The target is MgrA, a bacterial helix-turn-helix transcriptional regulator. Its site is a broad, mostly hydrophobic surface formed by several helices, with charged residues around the edges. All structures and effects on binding described here are computed by a structure prediction model and are plausible estimates rather than measurements.

Target sequence: MVDNRKLINQILVELFNHILLLEERNLKTHELKNLSITEVHIIEAVKKVDSPSMGEVASKLMVTVGTLSTSVNRLVQKGYIKNQRSEKDRRVVYLSLTEKGEEAYNIHEAFHDKMISKILSRTSVNDDELLLSSLRKLLDFFESLKI

Starting binder sequence: SRRRRRRRRLLDAVIEATKEMYPALKRENPPGSLRFMTLMYQLPYVATILLILVAAAAKEAEEQE

A model of the two together, with the target as the first chain:
């Protein structure tokens, strides 16, 4: 087995595309108002970032504040996000989820949890130490990519 | 064991392919764009699913021996 790197890369790309399609289908089946996958990831970041200012969320998502602001304005108009200027520092805008935004977050998180659980349930690797060790390495890699 | 070392190498290959994919995605999708954001958010889920599937396939192959 000389080099499987090309095959593995092909499988990653195919999984990437397939998962994106399933996520889009999940949103449409739950009647979310024209919410794109990109917009769902912004909602996710707002939920997960501590003290989610526009700047902190943009940093987490690795996008410019200008790019994020444009998308957030659309999400505000669609009823998913609220923004509010800080009373202490008018330059700071904080973001929060509306009830609709929380619902969209929960729907998307439930889809991911269900997908992982379904895959695990079809295999006998749930307590596999090699798998868990490998997942830890993967987590460490993605955590090292911050900014 | 020999089987456990084979499984480890296979899982490590998936991890290395994932790591190599990051700079390739960055070259094709400059940081600061919504497309780069989408790809970076999806890559951990894709890699996790592939690790699980490869681990399962390798374990099934071992059980058939």

The binder has 65 residues and two helices. Helix 1 runs along target L130, K137 and F141 and also reaches R5 and I8. Helix 2 lies against target H41, F16, I19 and I119, among others. Substitutions are always in the binder, and the contacts named for them are target residues. Each candidate is built from and compared with the baseline, the best design so far.

## Candidate 1

The substitutions are A to W at position 17 and V to R at position 46. Binder A17 rests on target I8, while V46 sits among L12, L15, F16 and I19.

The pair is predicted to impair binding and is dropped. No reliable binding pose emerges. A charge in the hydrophobic patch is a likely cause, although the bulky tryptophan may also interfere.

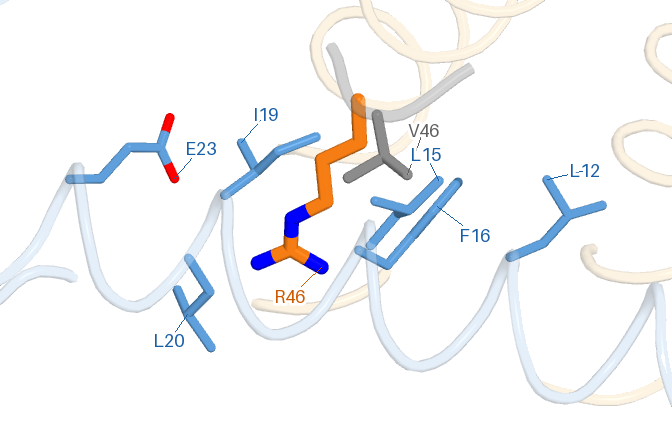
V to R at position 46, with the old side chain in gray, the new one in orange, and target residues including L12, L15, F16 and I19 in blue. In every panel, a dashed line is a polar contact in that particular model; the text goes by what most predictions agree on, which may be fewer bonds.

## Candidate 2

Q to T at position 42 accompanies L to I at position 53. Binder Q42 contacts target F16 and L20 and hydrogen bonds to E23 and H41, whereas L53 only grazes I119.

This candidate outperforms the starting design in silico and becomes the baseline. Binder T42 keeps the F16 and L20 contacts, and I53 remains marginal. A short, branched side chain may suit this hydrophobic spot, but the contacts do not clearly explain the gain.

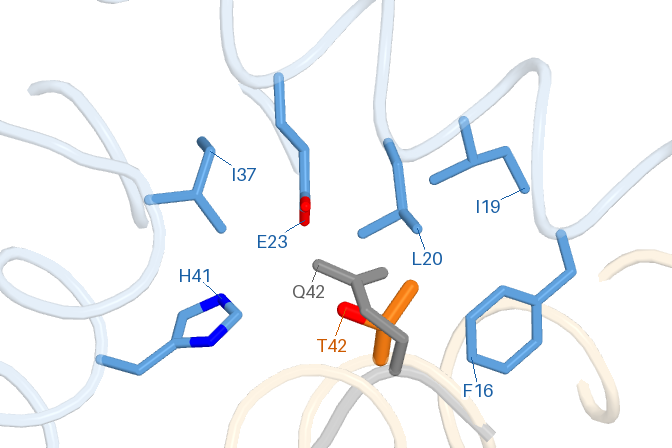
Q to T at position 42, near target F16, L20, E23 and H41.

## Candidate 3

This candidate combines I to H at position 15 with K to T at position 59. Binder I15 lies against target S134 and K137, and K59 hydrogen bonds to the backbone of S124.

It underperforms in silico, so the baseline stands. Binder H15 touches K137 and L138, while T59 has no lasting contact. The lost hydrogen bond or the greater polarity at position 15 could be responsible.

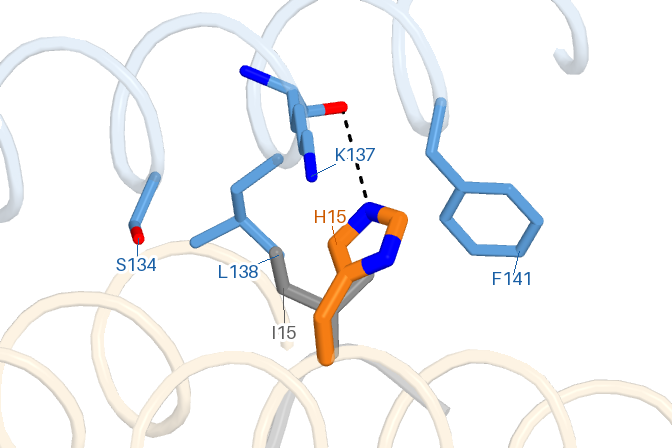
I to H at position 15, near target S134, K137 and L138.

## Candidate 4

K to D at position 19 is paired with L to K at position 51. Binder K19 leans on target F141, and L51 nestles against L131, S134 and L135.

The substitutions are predicted to impair binding severely, and neither is kept. The binder cannot be placed with confidence. Burying lysine among leucines probably costs the most, since its charge would lose water without gaining a partner.

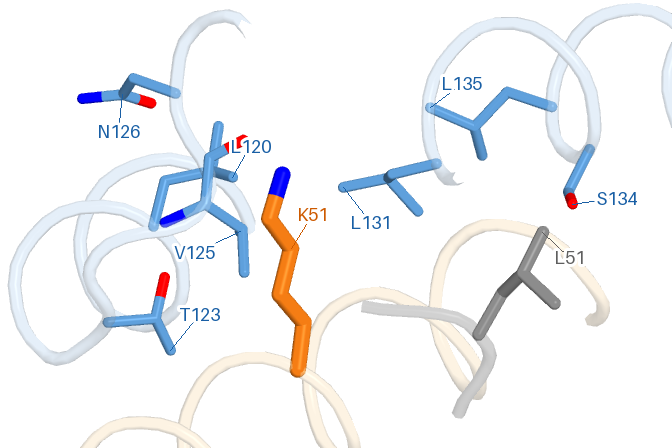
L to K at position 51, overlaid on the baseline pose near target L131, S134 and L135.

## Candidate 5

Helix 2 receives L to Y at position 39 and Y to K at position 41. Binder L39 touches target F16, and Y41 lies against H41, E44 and L61.

Together they are predicted to improve binding, and both enter the baseline. Binder Y39 spans F16 and L20, while K41 contacts H41 and I147 and forms a salt bridge with E44. Wider aromatic coverage and a complementary charge may both contribute.

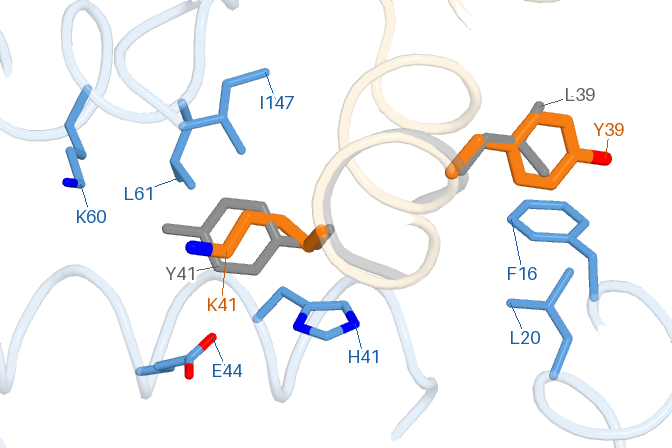
Y to K at position 41 and L to Y at position 39, near target F16, L20, H41 and E44.

## Candidate 6

The substitutions are R to A at position 4, R to E at position 7, E to D at position 20 and V to I at position 46. Binder R4 and E20 brush target L130 and N9, respectively. Binder R7 forms a salt bridge with D128, and V46 contacts L15, F16 and I19.

In silico, the candidate underperforms by a wide margin and is discarded. Binder E7 now faces the like charge of D128, and the salt bridge from binder D12 to target K137 disappears. Elsewhere, A4 settles on target L130, D20 pairs with R5 and I46 reaches L12. Charge repulsion plausibly outweighs these gains, though crowding at position 46 is also possible.

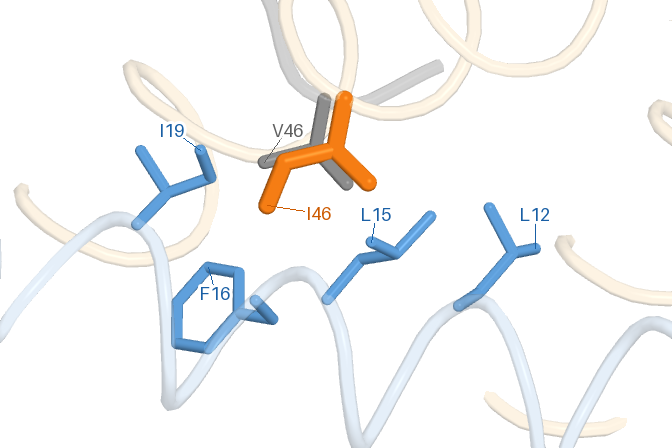
V to I at position 46, near target L12, L15, F16 and I19.

## Candidate 7

Two neighbors change, Y to P at position 45 and V to A at position 46. Binder Y45 covers target I19, H112, M115 and I116, and V46 meets L15, F16 and I19.

The pair is predicted to impair binding greatly and is not retained. No dependable pose is found. Proline is the stronger suspect, because it removes the aromatic ring and breaks the hydrogen bonding of a helix.

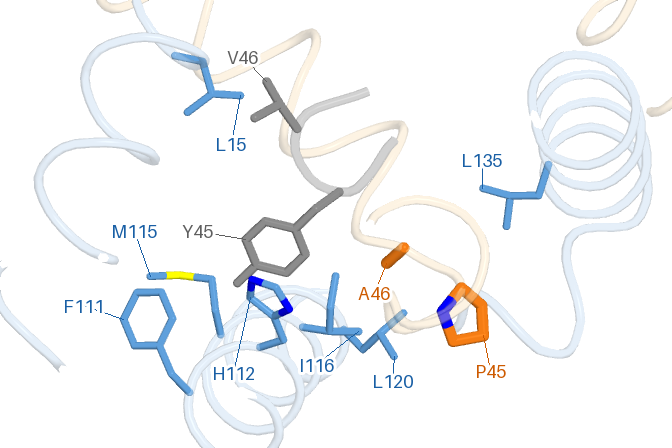
Y to P at position 45 and V to A at position 46, overlaid on the baseline pose near target L15, H112, M115 and I116.

## Candidate 8

This candidate carries L to V at position 25, Y to F at position 39, T to S at position 42 and L to V at position 50. Binder L25 grazes target F16, and L50 contacts L12 and L15. Both Y39 and T42 touch target F16 and L20, and in this baseline T42 also hydrogen bonds to E23.

It underperforms in silico, leaving the baseline unchanged. Binder F39 and S42 retain only F16, V25 has no stable contact, and V50 keeps its partners. Uncovering L20 and losing the hydrogen bond probably account for the decline.

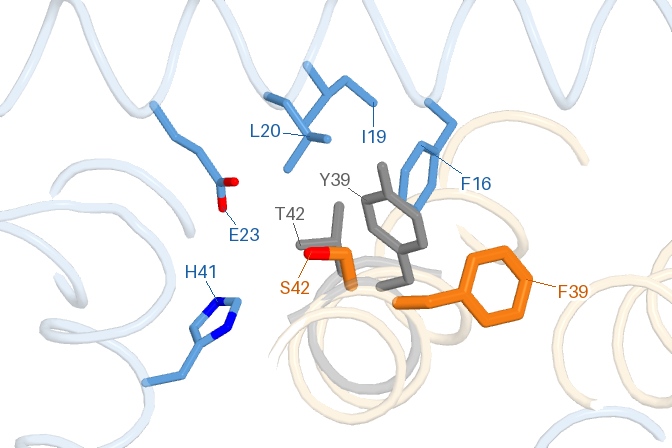
T to S at position 42 and Y to F at position 39, near target F16, L20 and E23.

## Candidate 9

R to W at position 7 comes with I to E at position 15, Y to S at position 22 and I to D at position 52. Binder R7 pairs with target D128, I15 contacts S134 and K137, and Y22 contacts F141 and L145. Binder I52 sits among I119, L120 and L131.

The set is predicted to impair binding sharply and is dropped. The binder's placement becomes uncertain. Aspartate in a hydrophobic cluster is a likely liability, but all four substitutions disturb existing contacts.

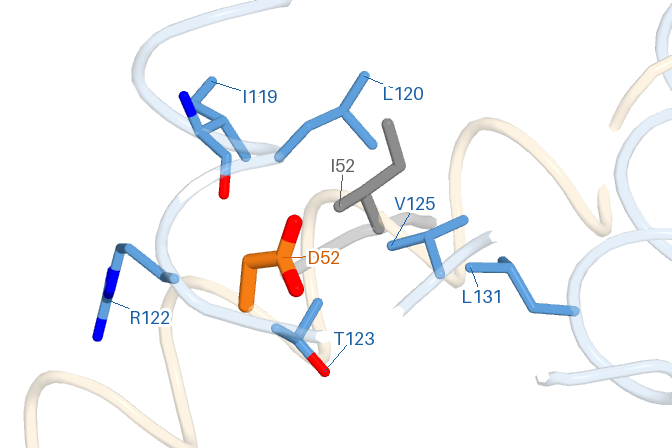
I to D at position 52, overlaid on the baseline pose near target I119, L120 and L131.

## Candidate 10

Helix 2 takes L to D at position 43, A to G at position 47, I to H at position 49 and L to S at position 51. Binder L43 touches target F16 and F142, and A47 touches L138. Binder I49 meets M115, I116 and I119, while L51 meets L131, S134 and L135.

This candidate heavily underperforms in silico and is set aside. It yields no credible pose, presumably because polar residues break up the hydrophobic face while glycine loosens the helix.

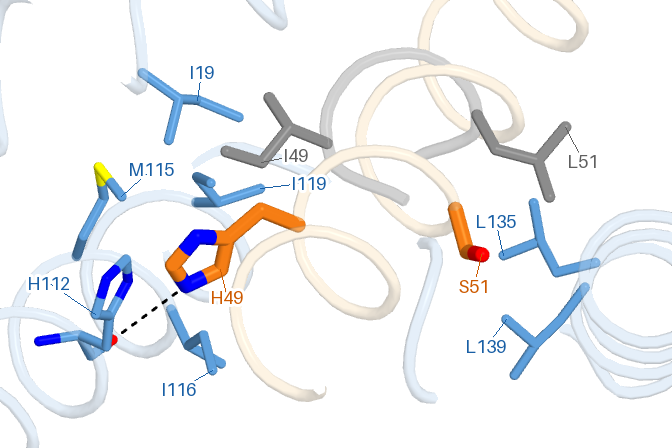
I to H at position 49 and L to S at position 51, near target M115, I116, I119 and L135.

## Candidate 11

The substitutions are L to V at position 10 and L to Y at position 34. Binder L10 skims target N4 and I8, and L34 rests on T38 and T67.

They are predicted to impair binding, so the baseline holds. Binder Y34 adds contacts with I42 and V63 and hydrogen bonds to S71 and the T67 backbone, while V10 has no consistent partner. Nearby, binder T38 loses its hydrogen bond to target T38, and binder Y39 leaves L20. The larger ring may gain its contacts at its neighbors' expense.

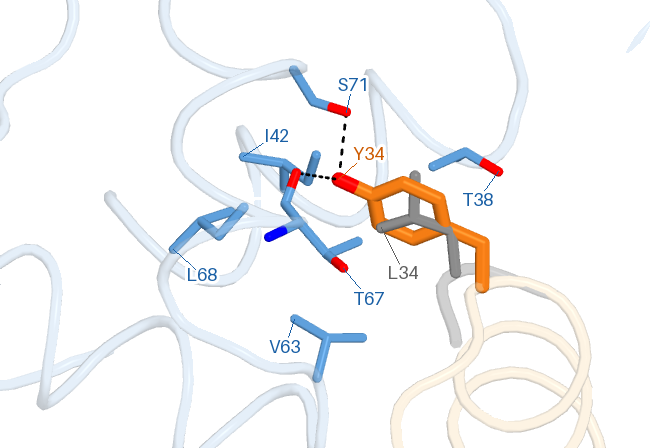
L to Y at position 34, near target T38, I42, V63, T67 and S71.

## Candidate 12

This candidate joins D to A at position 12, M to V at position 37, L to V at position 51 and A to K at position 55. Binder D12 pairs with target K137, and M37 reaches T38, H41, L61 and V63. Binder L51 contacts L131, S134 and L135, and A55 also touches L131.

It underperforms severely in silico and is not carried forward. No well-defined pose remains. The valines may be too short to fill their sites, and lysine may fit poorly against L131, but these effects cannot be separated.

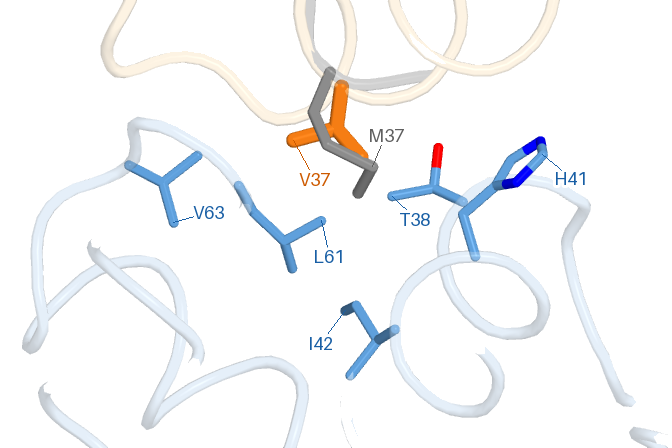
M to V at position 37, near target T38, H41, L61 and V63.

## Candidate 13

The substitutions are R to Q at position 8, I to L at position 15, P to A at position 44 and V to A at position 46. Binder R8 touches target L130, I15 touches S134 and K137, and P44 rests on F142. Binder V46 faces L15, F16 and I19.

The combination is predicted to improve binding and becomes the baseline. Binder L15 adds target L138, A44 keeps F142, A46 gives up I19, and Q8 makes only glancing contact. Replacing proline and the beta-branched residues may stabilize the helices. Alanine at position 46 appears tolerated, which supports proline as the problem in candidate 7.

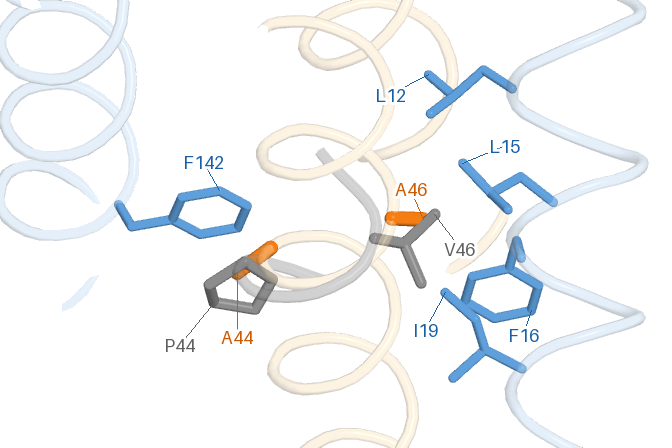
V to A at position 46 and P to A at position 44, near target L15, F16, I19 and F142.

## Candidate 14

Y to F at position 45 is combined with A to G at position 55. Binder Y45 lies against target I19, H112, M115 and I116 and hydrogen bonds to H112, while A55 touches L131.

Predicted binding is essentially unchanged, and the baseline stays. Binder F45 keeps the same neighbors without the hydrogen bonds, and G55 loses its contact. This suggests that the ring at position 45 matters more than its hydroxyl.

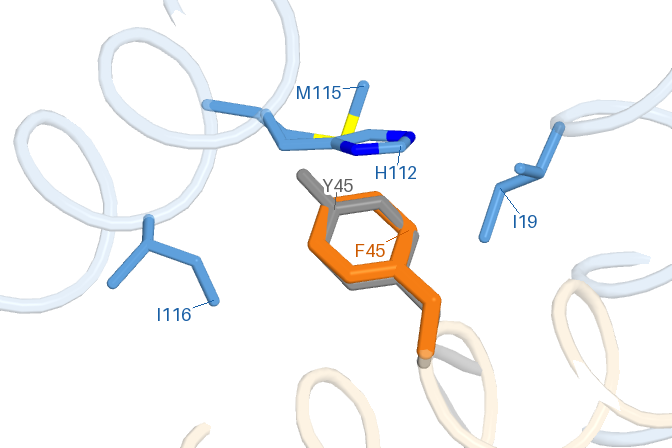
Y to F at position 45, near target I19, H112, M115 and I116.

## Candidate 15

This candidate has A to L at position 13, M to I at position 40, Y to F at position 45 and L to A at position 50. Binder A13 and M40 scarcely reach target I8 and F142, respectively. Binder Y45 occupies the H112 patch, and L50 contacts I11 and L12.

It outperforms the baseline in silico and replaces it. Binder L13 engages N4, R5 and I8, and I40 settles against F142. The F45 ring keeps its packing, while A50 makes only light contact. Binder E16 also gains a salt bridge with target R5. The new packing at positions 13 and 40 is a plausible source of the gain, though neither is tested alone.

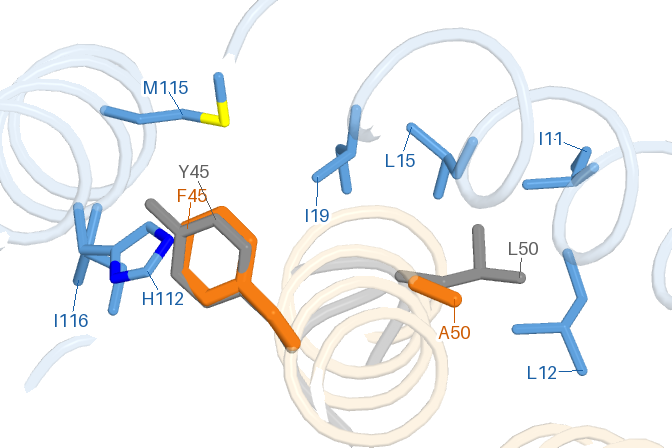
Y to F at position 45 and L to A at position 50, near target I11, L12, H112 and M115.

## Candidate 16

The substitutions are L to M at position 10, A to K at position 17, F to P at position 45 and A to G at position 55. Binder L10, A17 and A55 touch target N4, N9 and L131, respectively, and F45 covers I19, H112, M115 and I116.

The set is predicted to impair binding and is not adopted. Binder P45 retains only I19, G55 loses L131, M10 adds I8, and K17 stays on N9. As in candidate 7, trading the ring for a helix-breaking residue is the likeliest cause.

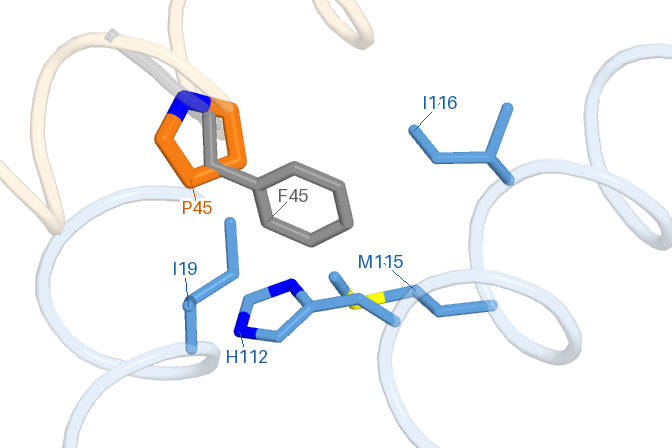
F to P at position 45, near target I19, H112, M115 and I116.

## The final design and what the target favors

The best design is candidate 15, which also carries the substitutions of candidates 2, 5 and 13. It far outperforms the starting design in silico, and its interface is predicted with confidence.

Final binder sequence: SRRRRRRQRLLDLVLEATKEMYPALKRENPPGSLRFMTYIKTLAFAATIALIIVAAAAKEAEEQE

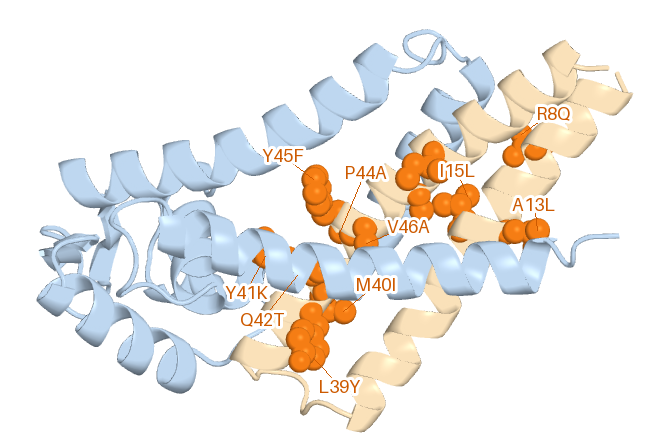
The final complex, with the target in pale blue, the binder in pale orange and side chains that differ from the start as orange spheres.

The predictions favor a continuous hydrophobic face on helix 2. Binder L43, I49, L51 and I52 cover target F16, F142, I119, L135 and L131, and an aromatic ring at position 45, either F or Y, covers the H112 patch. Alanine suffices at positions 44, 46 and 50, while Y39 and T42 suit target F16 and L20. On helix 1, the best design places leucines at positions 13 and 15 against target I8 and L138.

At the edges, the predictions favor complementary charges: positive at binder positions 7 and 41, facing target D128 and E44, and negative at positions 16 and 20, facing R5. They disfavor charged or strongly polar residues in the hydrophobic face, proline at position 45 and an acidic residue beside target D128. Every candidate that replaces binder L51 underperforms severely, and extra contacts, as with tyrosine at position 34, do not guarantee a predicted gain. Because the substitutions come in groups, these preferences for single positions remain inferences.